A tryptophan on a short helix near the N terminus marks this site on the probable methyltransferase At1g27930 of flowering plants. The starting 66-residue minibinder lays two helices against the target and slots a strand between two of the target's own. All structures and binding outcomes here come from computational prediction, with nothing measured experimentally.

Target sequence: MGHDSLMWDTFNPRGTTLFLEEDPKWTRTYLQRFPILRAQTVSYNTRISEAKTLLSSYKKDCGNTTTGHPLKGNRRCKLALNELPDEVYDRDWDVIMIDGPRGYFAAAPGRMAVIYSVAMMARGRKGSGVTHVFLHDVDREVEKRYAMEFLCMKYRVGGIRKLWHFVIPPVVNVSDISHGFC

Starting binder: MSREEYLRNIRRSFEEVSESFSKDDARLEFPRDFFFLFLPVLEELYESRRSNFLLLISFGDFRRRR

In silico complex, binder last:
Amino acid sequence: MGHDSLMWDTFNPRGTTLFLEEDPKWTRTYLQRFPILRAQTVSYNTRISEAKTLLSSYKKDCGNTTTGHPLKGNRRCKLALNELPDEVYDRDWDVIMIDGPRGYFAAAPGRMAVIYSVAMMARGRKGSGVTHVFLHDVDREVEKRYAMEFLCMKYRVGGIRKLWHFVIPPVVNVSDISHGFC
Amino acid sequence: MSREEYLRNIRRSFEEVSESFSKDDARLEFPRDFFFLFLPVLEELYESRRSNFLLLISFGDFRRRR
């Protein structure tokens, strides 16, 4: 958490800004230091070492859900962030910035589930308009490969250094992943 | 807030963050040219009545990410 948290709030003075942090200790510290900001802790149960396996199996593991929701409660799908606060699933997000969780060592959670789940949320947008997704650290193979698979290079509209920008439209039948995301 | 005041505020806020990271052992965590990627989106969305921003982050480990 740092200096950029207030920047993101300044960027969005009339709207809702929500931070999702992987470490509950830092979530508490963040809210104590900046009590006007909204932050929630989210848990990740993946490891970077699983990246290839998860990528090869997601159509099988993530395409069937007992809840009917592609993310919420979809526990069979390790790429689904299935226990986020309801607001995250229920609100259409206009900007999503992916700069976490940690992904720079083999035991780190990695961003596999975040990239998959953000792609699903953008594709499942209920209202009009599109979702702007910014993904940092695309110099890492996992981030790049997952961006290609789930955010799709056809939706990439910009990039500077390690930061890529995608504009992702909603799709019909977002739960049907049998033919991939692109 | 007027559109021009908003644009001044976001540029100033970004420059303060970018300068702060430059002083630390930041390996271009927030290069100044990132603003050019954000700015067109922020201008477009400011004309909207409300926007929803979601930030997936890892606060406590920023020094090791680079």
């Amino acid at each position: 958490m740092g200096h950029d948290s207030l920047m993101w709030d300044t960027f969005n003075p009339r709207g809702t800004t929500l931070f999702l942090e992987e470490d509950p200790k830092w979530t508490r510290t963040y809210l104590q230091r900046f009590p006007i900001l909204r932050a929630q802790t989210v848990s990740y149960n993946t490891r970077i070492s699983e990246a290839k396996t998860l990528l090869s199996s997601y159509k099988k593991d993530c395409g069937n859900t007992t809840t009917g929701h592609p993310l919420k409660g979809n526990r069979r799908c390790k790429l689904a962030l299935n226990e986020l606060p309801d607001e995250v699933y229920d609100r259409d997000w206009d900007v999503i910035m992916i700069d976490g969780p940690r992904g720079y060592f083999a035991a780190a959670p990695g961003r596999m589930a975040v990239i998959y789940s953000v792609a699903m949320m953008a594709r499942g947008r209920k209202g009009s308009g599109v979702t702007h997704v910014f993904l940092h650290d695309v110099d890492r193979e996992v981030e790049k490969r997952y961006a290609m698979e789930f955010l799709c290079m056809k939706y990439r509209v910009g990039g500077i250094r390690k930061l890529w920008h995608f504009v992702i439209p909603p799709v019909v039948n977002v739960s049907d992943i049998s033919h991939g995301f692109c | 807030m007027s559109r021009e005041e908003y644009l001044r505020n976001i540029r100033r806020s970004f420059e303060e963050v970018s300068e702060s990271f430059s002083k630390d052992d930041a390996r271009l965590e927030f290069p100044r040219d990132f603003f050019f990627l954000f700015l067109p989106v922020l201008e477009e969305l400011y004309e909207s009545r409300r926007s929803n921003f979601l930030l997936l982050i890892s606060f406590g480990d920023f020094r090791r990410r680079r």

Each variant is compared with its parent, the best design up to that point.

## Variant 1: positions 58 and 61

The binder changes are serine 58 to lysine and aspartate 61 to glutamate. The old residues hydrogen-bond to target Glu22 and Tyr104, respectively. The predicted classification is affinity-neutral, and the parent stays. Lys58 pairs with the backbone of target Asp99 but nears the like-charged Arg111, while Glu61 only grazes target Trp26. Gains and losses may cancel.

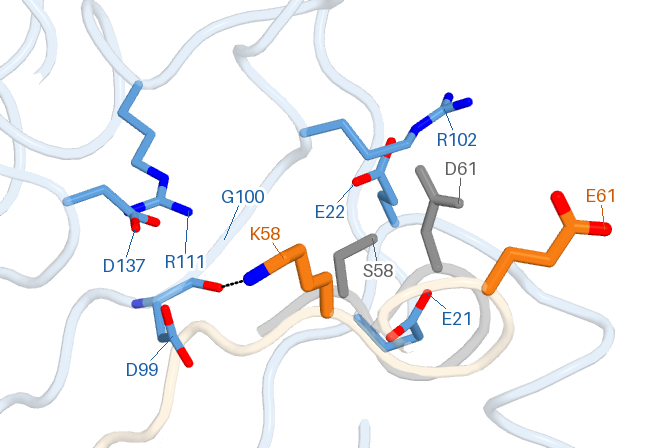
Serine 58 to lysine and aspartate 61 to glutamate, with old side chains gray, new ones orange, and target residues including Glu22, Asp99 and Arg111 blue. Dashes in these pictures mark polar contacts in a single prediction; the description keeps to bonds found in a majority of the models.

## Variant 2: positions 17 and 51

Valine 17 to serine alters a helix residue resting on target His3, Asp4 and Met7; serine 51 to alanine alters a loop residue whose backbone bonds to target Asn12 and Thr16. This variant probably binds less strongly, by prediction, and is dropped. Ala51 keeps those bonds, but Ser17 hardly reaches target Met7, suggesting a cost in hydrophobic packing.

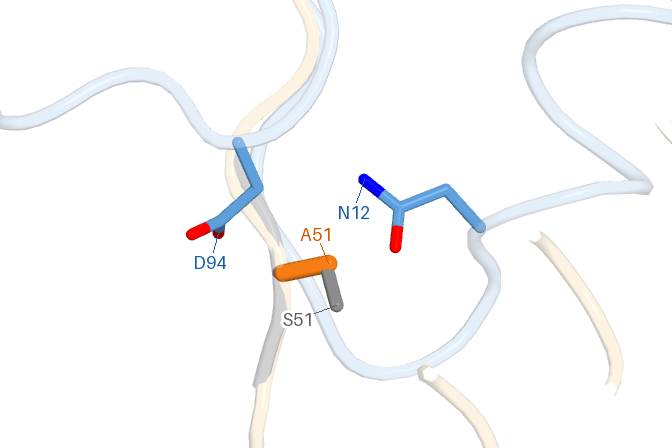
Serine 51 to alanine, beside target Asn12 and Asp94.

## Variant 3: positions 36, 42 and 55

Phenylalanine 36 to leucine, leucine 42 to lysine and leucine 55 to arginine replace residues that respectively graze target Ile160, touch Phe11, and lie against Trp8, Phe19 and Met97. Applied to the parent, they disfavor predicted binding and are discarded. Lys42 hydrogen-bonds to target Asn12 and Arg55 forms a salt bridge with target Asp99, which may not repay placing charges among hydrophobic side chains.

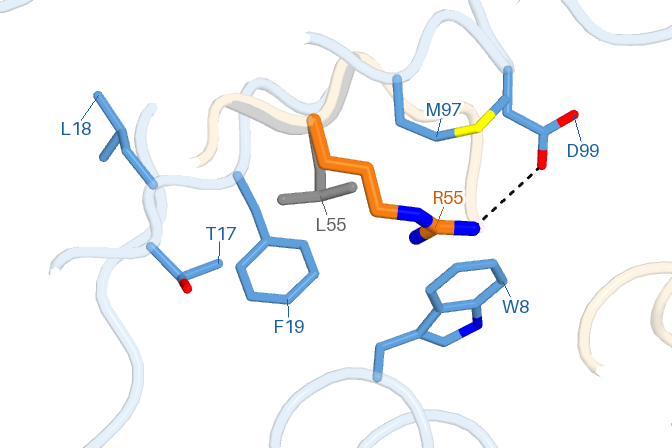
Leucine 55 to arginine, among target Trp8, Phe19, Met97 and Asp99.

## Variant 4: positions 54 and 60

Binder Leu54 sits against target Leu18, Leu20, Trp93 and Ile96, while binder Gly60 brushes Trp26. When you put leucine 54 to phenylalanine and glycine 60 to arginine into the binder, predicted affinity rises, making this the parent.

The pose shifts and the strand slides by one residue: Phe54 now faces target Asn12, Thr17 and Val95, and binder Leu55 inherits the vacated pocket. Arg60 forms salt bridges with target Asp99 and Asp137. Either the new register or the charge pairing could explain the gain.

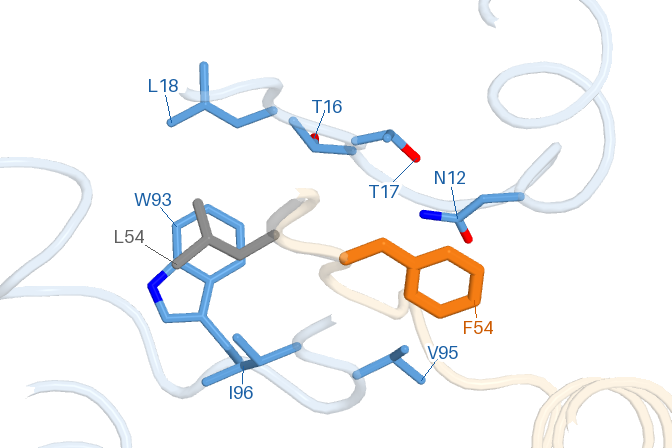
Leucine 54 to phenylalanine, with target Asn12, Thr17, Trp93 and Val95.

## Variant 5: positions 59 and 66

Phenylalanine 59 to proline replaces a loop residue skimming target Glu21 and Asp99; arginine 66 to asparagine replaces one without a lasting contact. The pair is classed as affinity-neutral in the prediction and is not kept. Pro59 gains backbone bonding to target Met1, and Asn66 to target Gly103, perhaps offset by packing lost at binder Phe30.

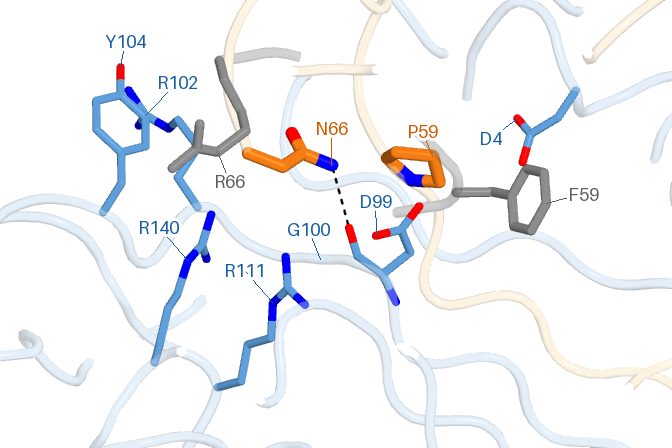
Phenylalanine 59 to proline and arginine 66 to asparagine, near target Asp99, Arg111 and Arg140.

## Variant 6: positions 46 and 49

Tyrosine 46 to leucine removes a ring lying on target Arg14, and arginine 49 to alanine removes a positive charge near that same residue. The variant is expected to bind far less strongly and is dropped. Leu46 scarcely reaches target Arg14, and Ala49 has no stable partner. Losing the aromatic contact with arginine is a plausible cause, though neither change is tested alone.

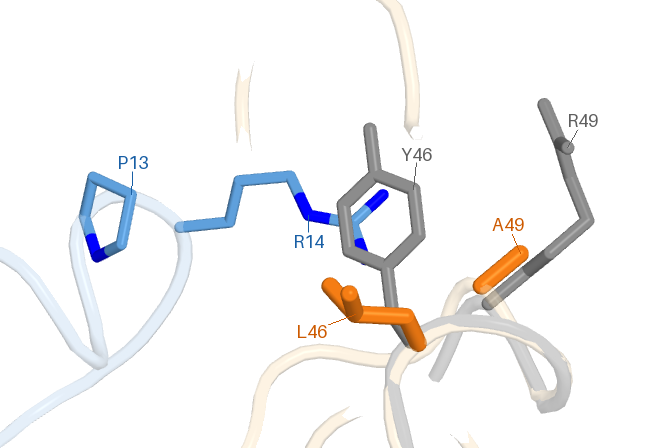
Tyrosine 46 to leucine and arginine 49 to alanine, beside target Pro13 and Arg14.

## Variant 7: positions 53, 55 and 58

The changes are phenylalanine 53 to tyrosine, leucine 55 to asparagine and serine 58 to proline. Phe53 touches target Thr16, Arg91 and Trp93, Leu55 fills its hydrophobic pocket, and Ser58 pairs with target Leu20's backbone. Applied to the parent, the set disfavors modelled binding and is discarded. The strand slips, putting Asn55 in Phe53's former place and Tyr53 against target Arg14, possibly because asparagine suits the pocket poorly.

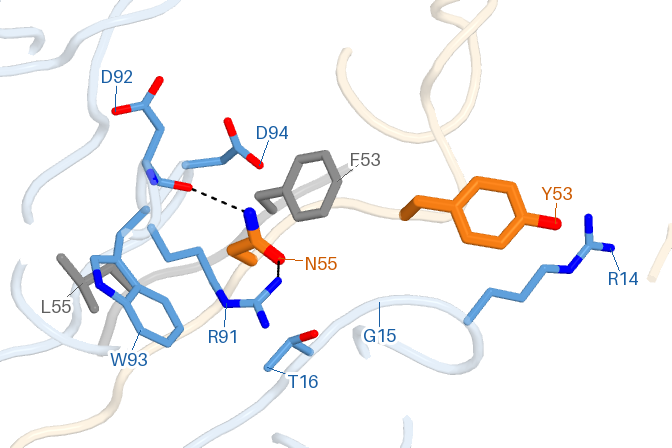
Leucine 55 to asparagine and phenylalanine 53 to tyrosine near target Arg14, Arg91 and Trp93, with the old binder overlaid on the new pose.

## Variant 8: positions 16, 38 and 58

Binder Glu16 has no regular partner, Phe38 touches target Val95 and Phe134, and Ser58 pairs with target Leu20. When you introduce glutamate 16 to lysine, phenylalanine 38 to leucine and serine 58 to aspartate, computed affinity rises, and this becomes the parent.

Leu38 adds contacts with target Trp8 and Phe11. Asp58 gains a hydrogen bond to target Glu22's backbone despite the acidic surroundings, and Lys16 stays off the interface. A better fit at 38 or 58 may be responsible, but their effects cannot be separated.

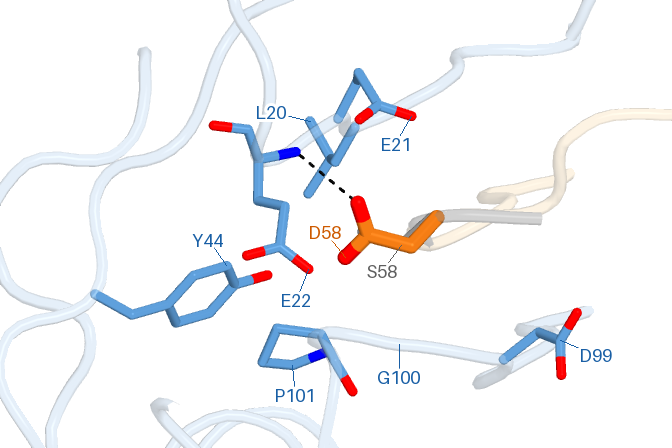
Serine 58 to aspartate, with target Leu20, Glu21, Glu22 and Gly100.

## Variant 9: positions 29, 53 and 62

Glutamate 29 to glutamine, phenylalanine 53 to lysine and phenylalanine 62 to leucine replace residues touching target Arg161, Trp93 and Met7, respectively. The computed classification is affinity-neutral, so the parent stays. Gln29 loses a salt bridge and Leu62 moves to target Asp4. Lys53 retains backbone bonds to target Asp94 and Val95, which may matter more than the ring.

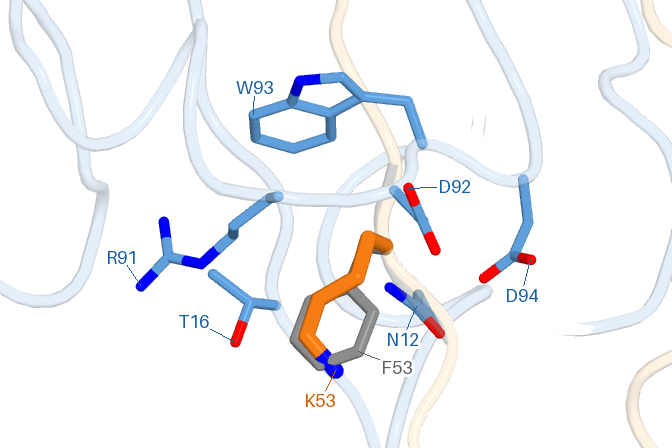
Phenylalanine 53 to lysine, beside target Arg91, Trp93 and Asp94.

## Variant 10: positions 52, 53 and 66

This variant combines asparagine 52 to alanine, phenylalanine 53 to tyrosine and arginine 66 to asparagine. Asn52's backbone bonds to target Asn12 and Thr16, Phe53 lies on target Arg91 and Trp93, and Arg66 nears target Arg140. It is predicted to bind about as strongly and is not kept. Ala52 preserves the backbone bonds. Tyr53 and Asn66 add hydrogen bonds, including to target Arg91 and Asp99, that may merely replace bonds to water.

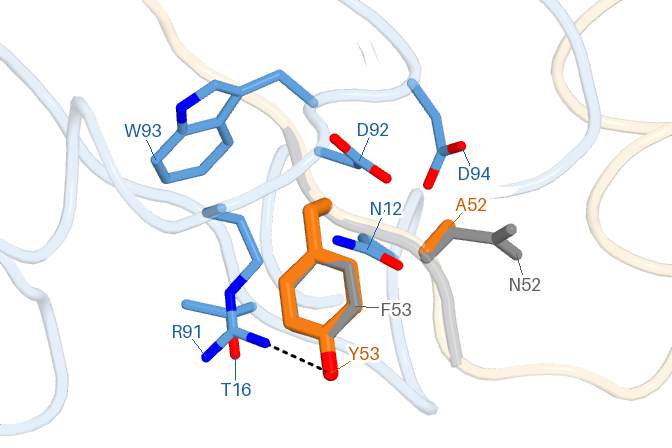
Phenylalanine 53 to tyrosine and asparagine 52 to alanine, with target Asn12, Thr16 and Arg91.

## Variant 11: positions 52 and 53

Asparagine 52 to alanine and phenylalanine 53 to tyrosine recur by themselves, from the same starting contacts. Applied to the parent, they are binding-neutral in the prediction and are left behind. Tyr53 again bonds to target Arg91, so the change at 66 apparently masks no benefit in the previous variant.

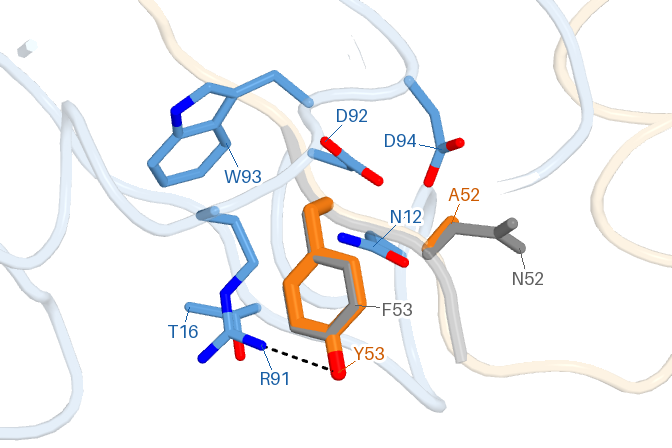
Phenylalanine 53 to tyrosine and asparagine 52 to alanine, near target Arg91, Trp93 and Asp94.

## Variant 12: positions 34 and 62

Binder Phe34 nestles among target Trp8, Met97, Phe134 and Leu163, and binder Phe62 touches Met7. When you put in phenylalanine 34 to leucine and phenylalanine 62 to leucine, predicted affinity holds, and the parent stays. Leu34 keeps the same neighbors, suggesting that a hydrophobic side chain suffices, while Leu62's backbone bonds to target Asp4.

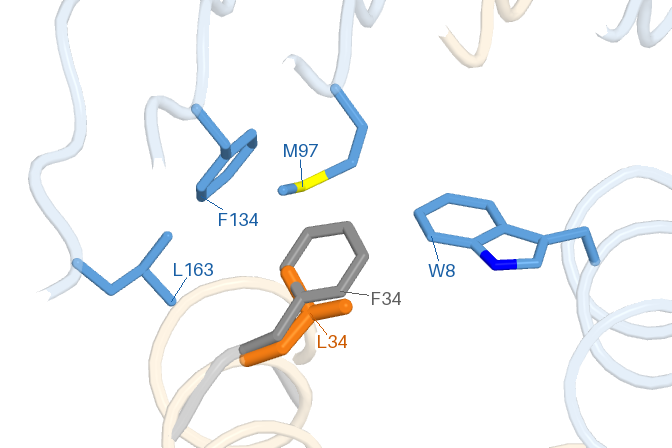
Phenylalanine 34 to leucine, among target Trp8, Met97, Phe134 and Leu163.

## Variant 13: positions 38, 46 and 55

Leucine 38 to tryptophan, tyrosine 46 to phenylalanine and leucine 55 to tryptophan alter contacts around target Trp8, Arg14 and Leu18, respectively. The modelled classification is affinity-neutral, and none is kept. Trp38 trades target Phe11 for Met97, Phe46 stays on target Arg14, and Trp55 extends to target Leu84, Val88 and Met121. Packing lost between the binder's first helix and target Met7 may offset the additions.

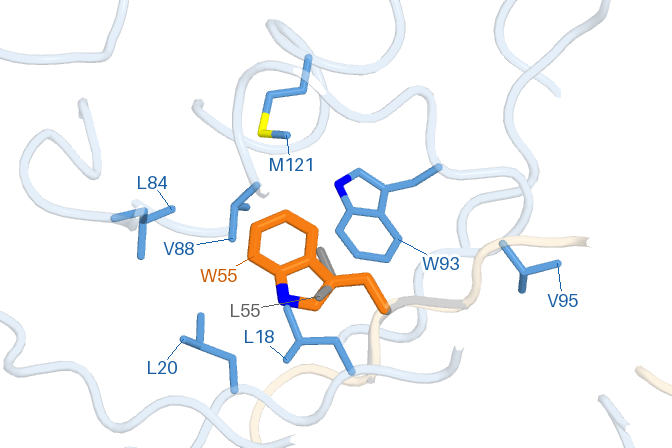
Leucine 55 to tryptophan, with target Leu18, Leu84, Val88 and Met121.

## Variant 14: positions 35, 57 and 65

The changes are phenylalanine 35 to valine, isoleucine 57 to tyrosine and arginine 65 to phenylalanine. Phe35 touches target Phe11, Ile57 touches target Ile98 and Val114, and Arg65 has no settled contact. The variant probably binds less strongly, as computed, and is dropped. Val35 adds target Trp8, Tyr57 adds target Leu20, Ile96 and Val118, and Phe65 stays free. These contacts do not explain the loss, though burying tyrosine's hydroxyl could be costly.

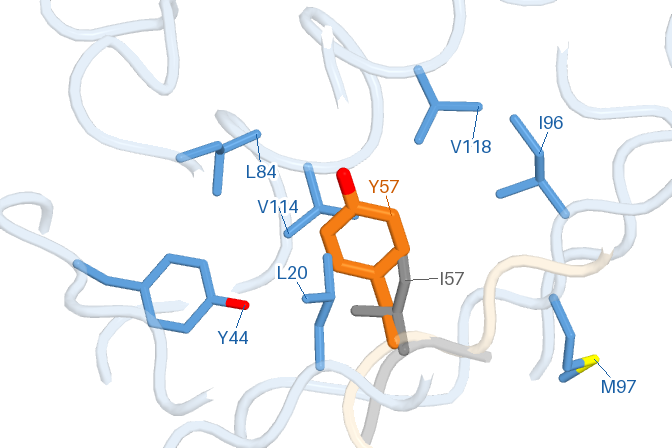
Isoleucine 57 to tyrosine, among target Leu20, Ile96, Val114 and Val118.

## Variant 15: positions 30 and 54

Phenylalanine 30 to leucine shrinks a residue spanning target Met97, Asp99, His136 and Leu163; phenylalanine 54 to tyrosine adds a hydroxyl to a ring touching target Trp8 and Val95. Applied to the parent, they disfavor predicted binding and are discarded. Leu30 retains only target His136, and Tyr54 exchanges target Trp8 for Phe11. Either loss of packing could be responsible.

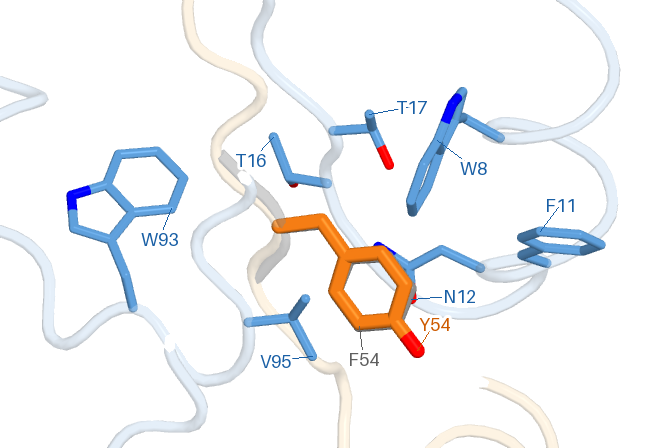
Phenylalanine 54 to tyrosine, beside target Trp8, Phe11 and Val95.

## Variant 16: positions 29 and 60

Binder Glu29 and Arg60 form salt bridges with target Arg161 and Glu21, respectively. When you introduce glutamate 29 to isoleucine and arginine 60 to phenylalanine, expected affinity holds, and the parent stays. Ile29 still touches target Arg161, and Phe60 meets target Met1, Phe19 and Tyr30, so packing may compensate for the lost bridges.

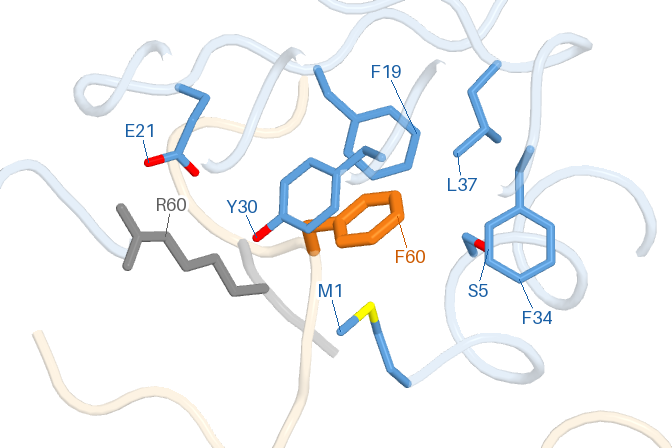
Arginine 60 to phenylalanine, near target Met1, Phe19, Glu21 and Tyr30.

## The resulting design

The best design by prediction is variant 8: MSREEYLRNIRRSFEKVSESFSKDDARLEFPRDFFFLLLPVLEELYESRRSNFFLLIDFRDFRRRR

It carries leucine 54 to phenylalanine, glycine 60 to arginine, glutamate 16 to lysine, phenylalanine 38 to leucine and serine 58 to aspartate.

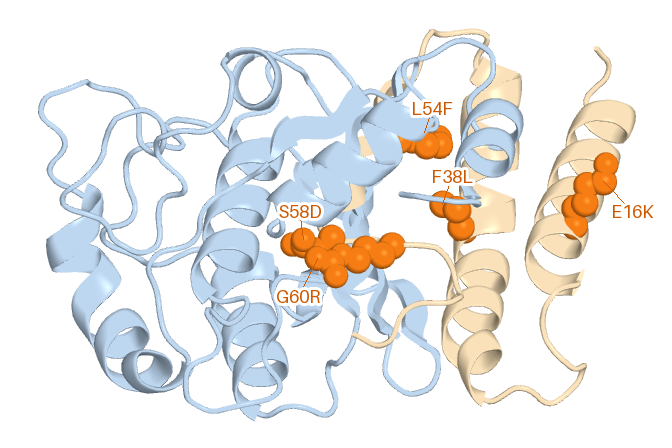
The final complex, with the target pale blue, the binder pale orange, and side chains differing from the start as orange spheres.

## What the target wants

The predictions favor a binder whose backbone at 52 to 58 pairs with target Thr16 to Leu20 on one side and Asp94 to Gly100 on the other. Hydrophobic binder residues Phe54, Leu55, Leu56 and Ile57 fill the flanking pockets. On the helices, they favor phenylalanine at 30, hydrophobic residues at 34 and 38 around target Trp8, valine at 17 against target Met7, and an aromatic ring at 46 against target Arg14.

Binder positions 29, 52, 53, 62 and 66 appear tolerant, and extra hydrogen bonds there bring no predicted gain. Although the evidence comes from combined changes, it argues against charge at 42, charged or polar side chains in the strand's hydrophobic pockets (including tyrosine at 54 or 57), and smaller residues at 17, 30 or 46.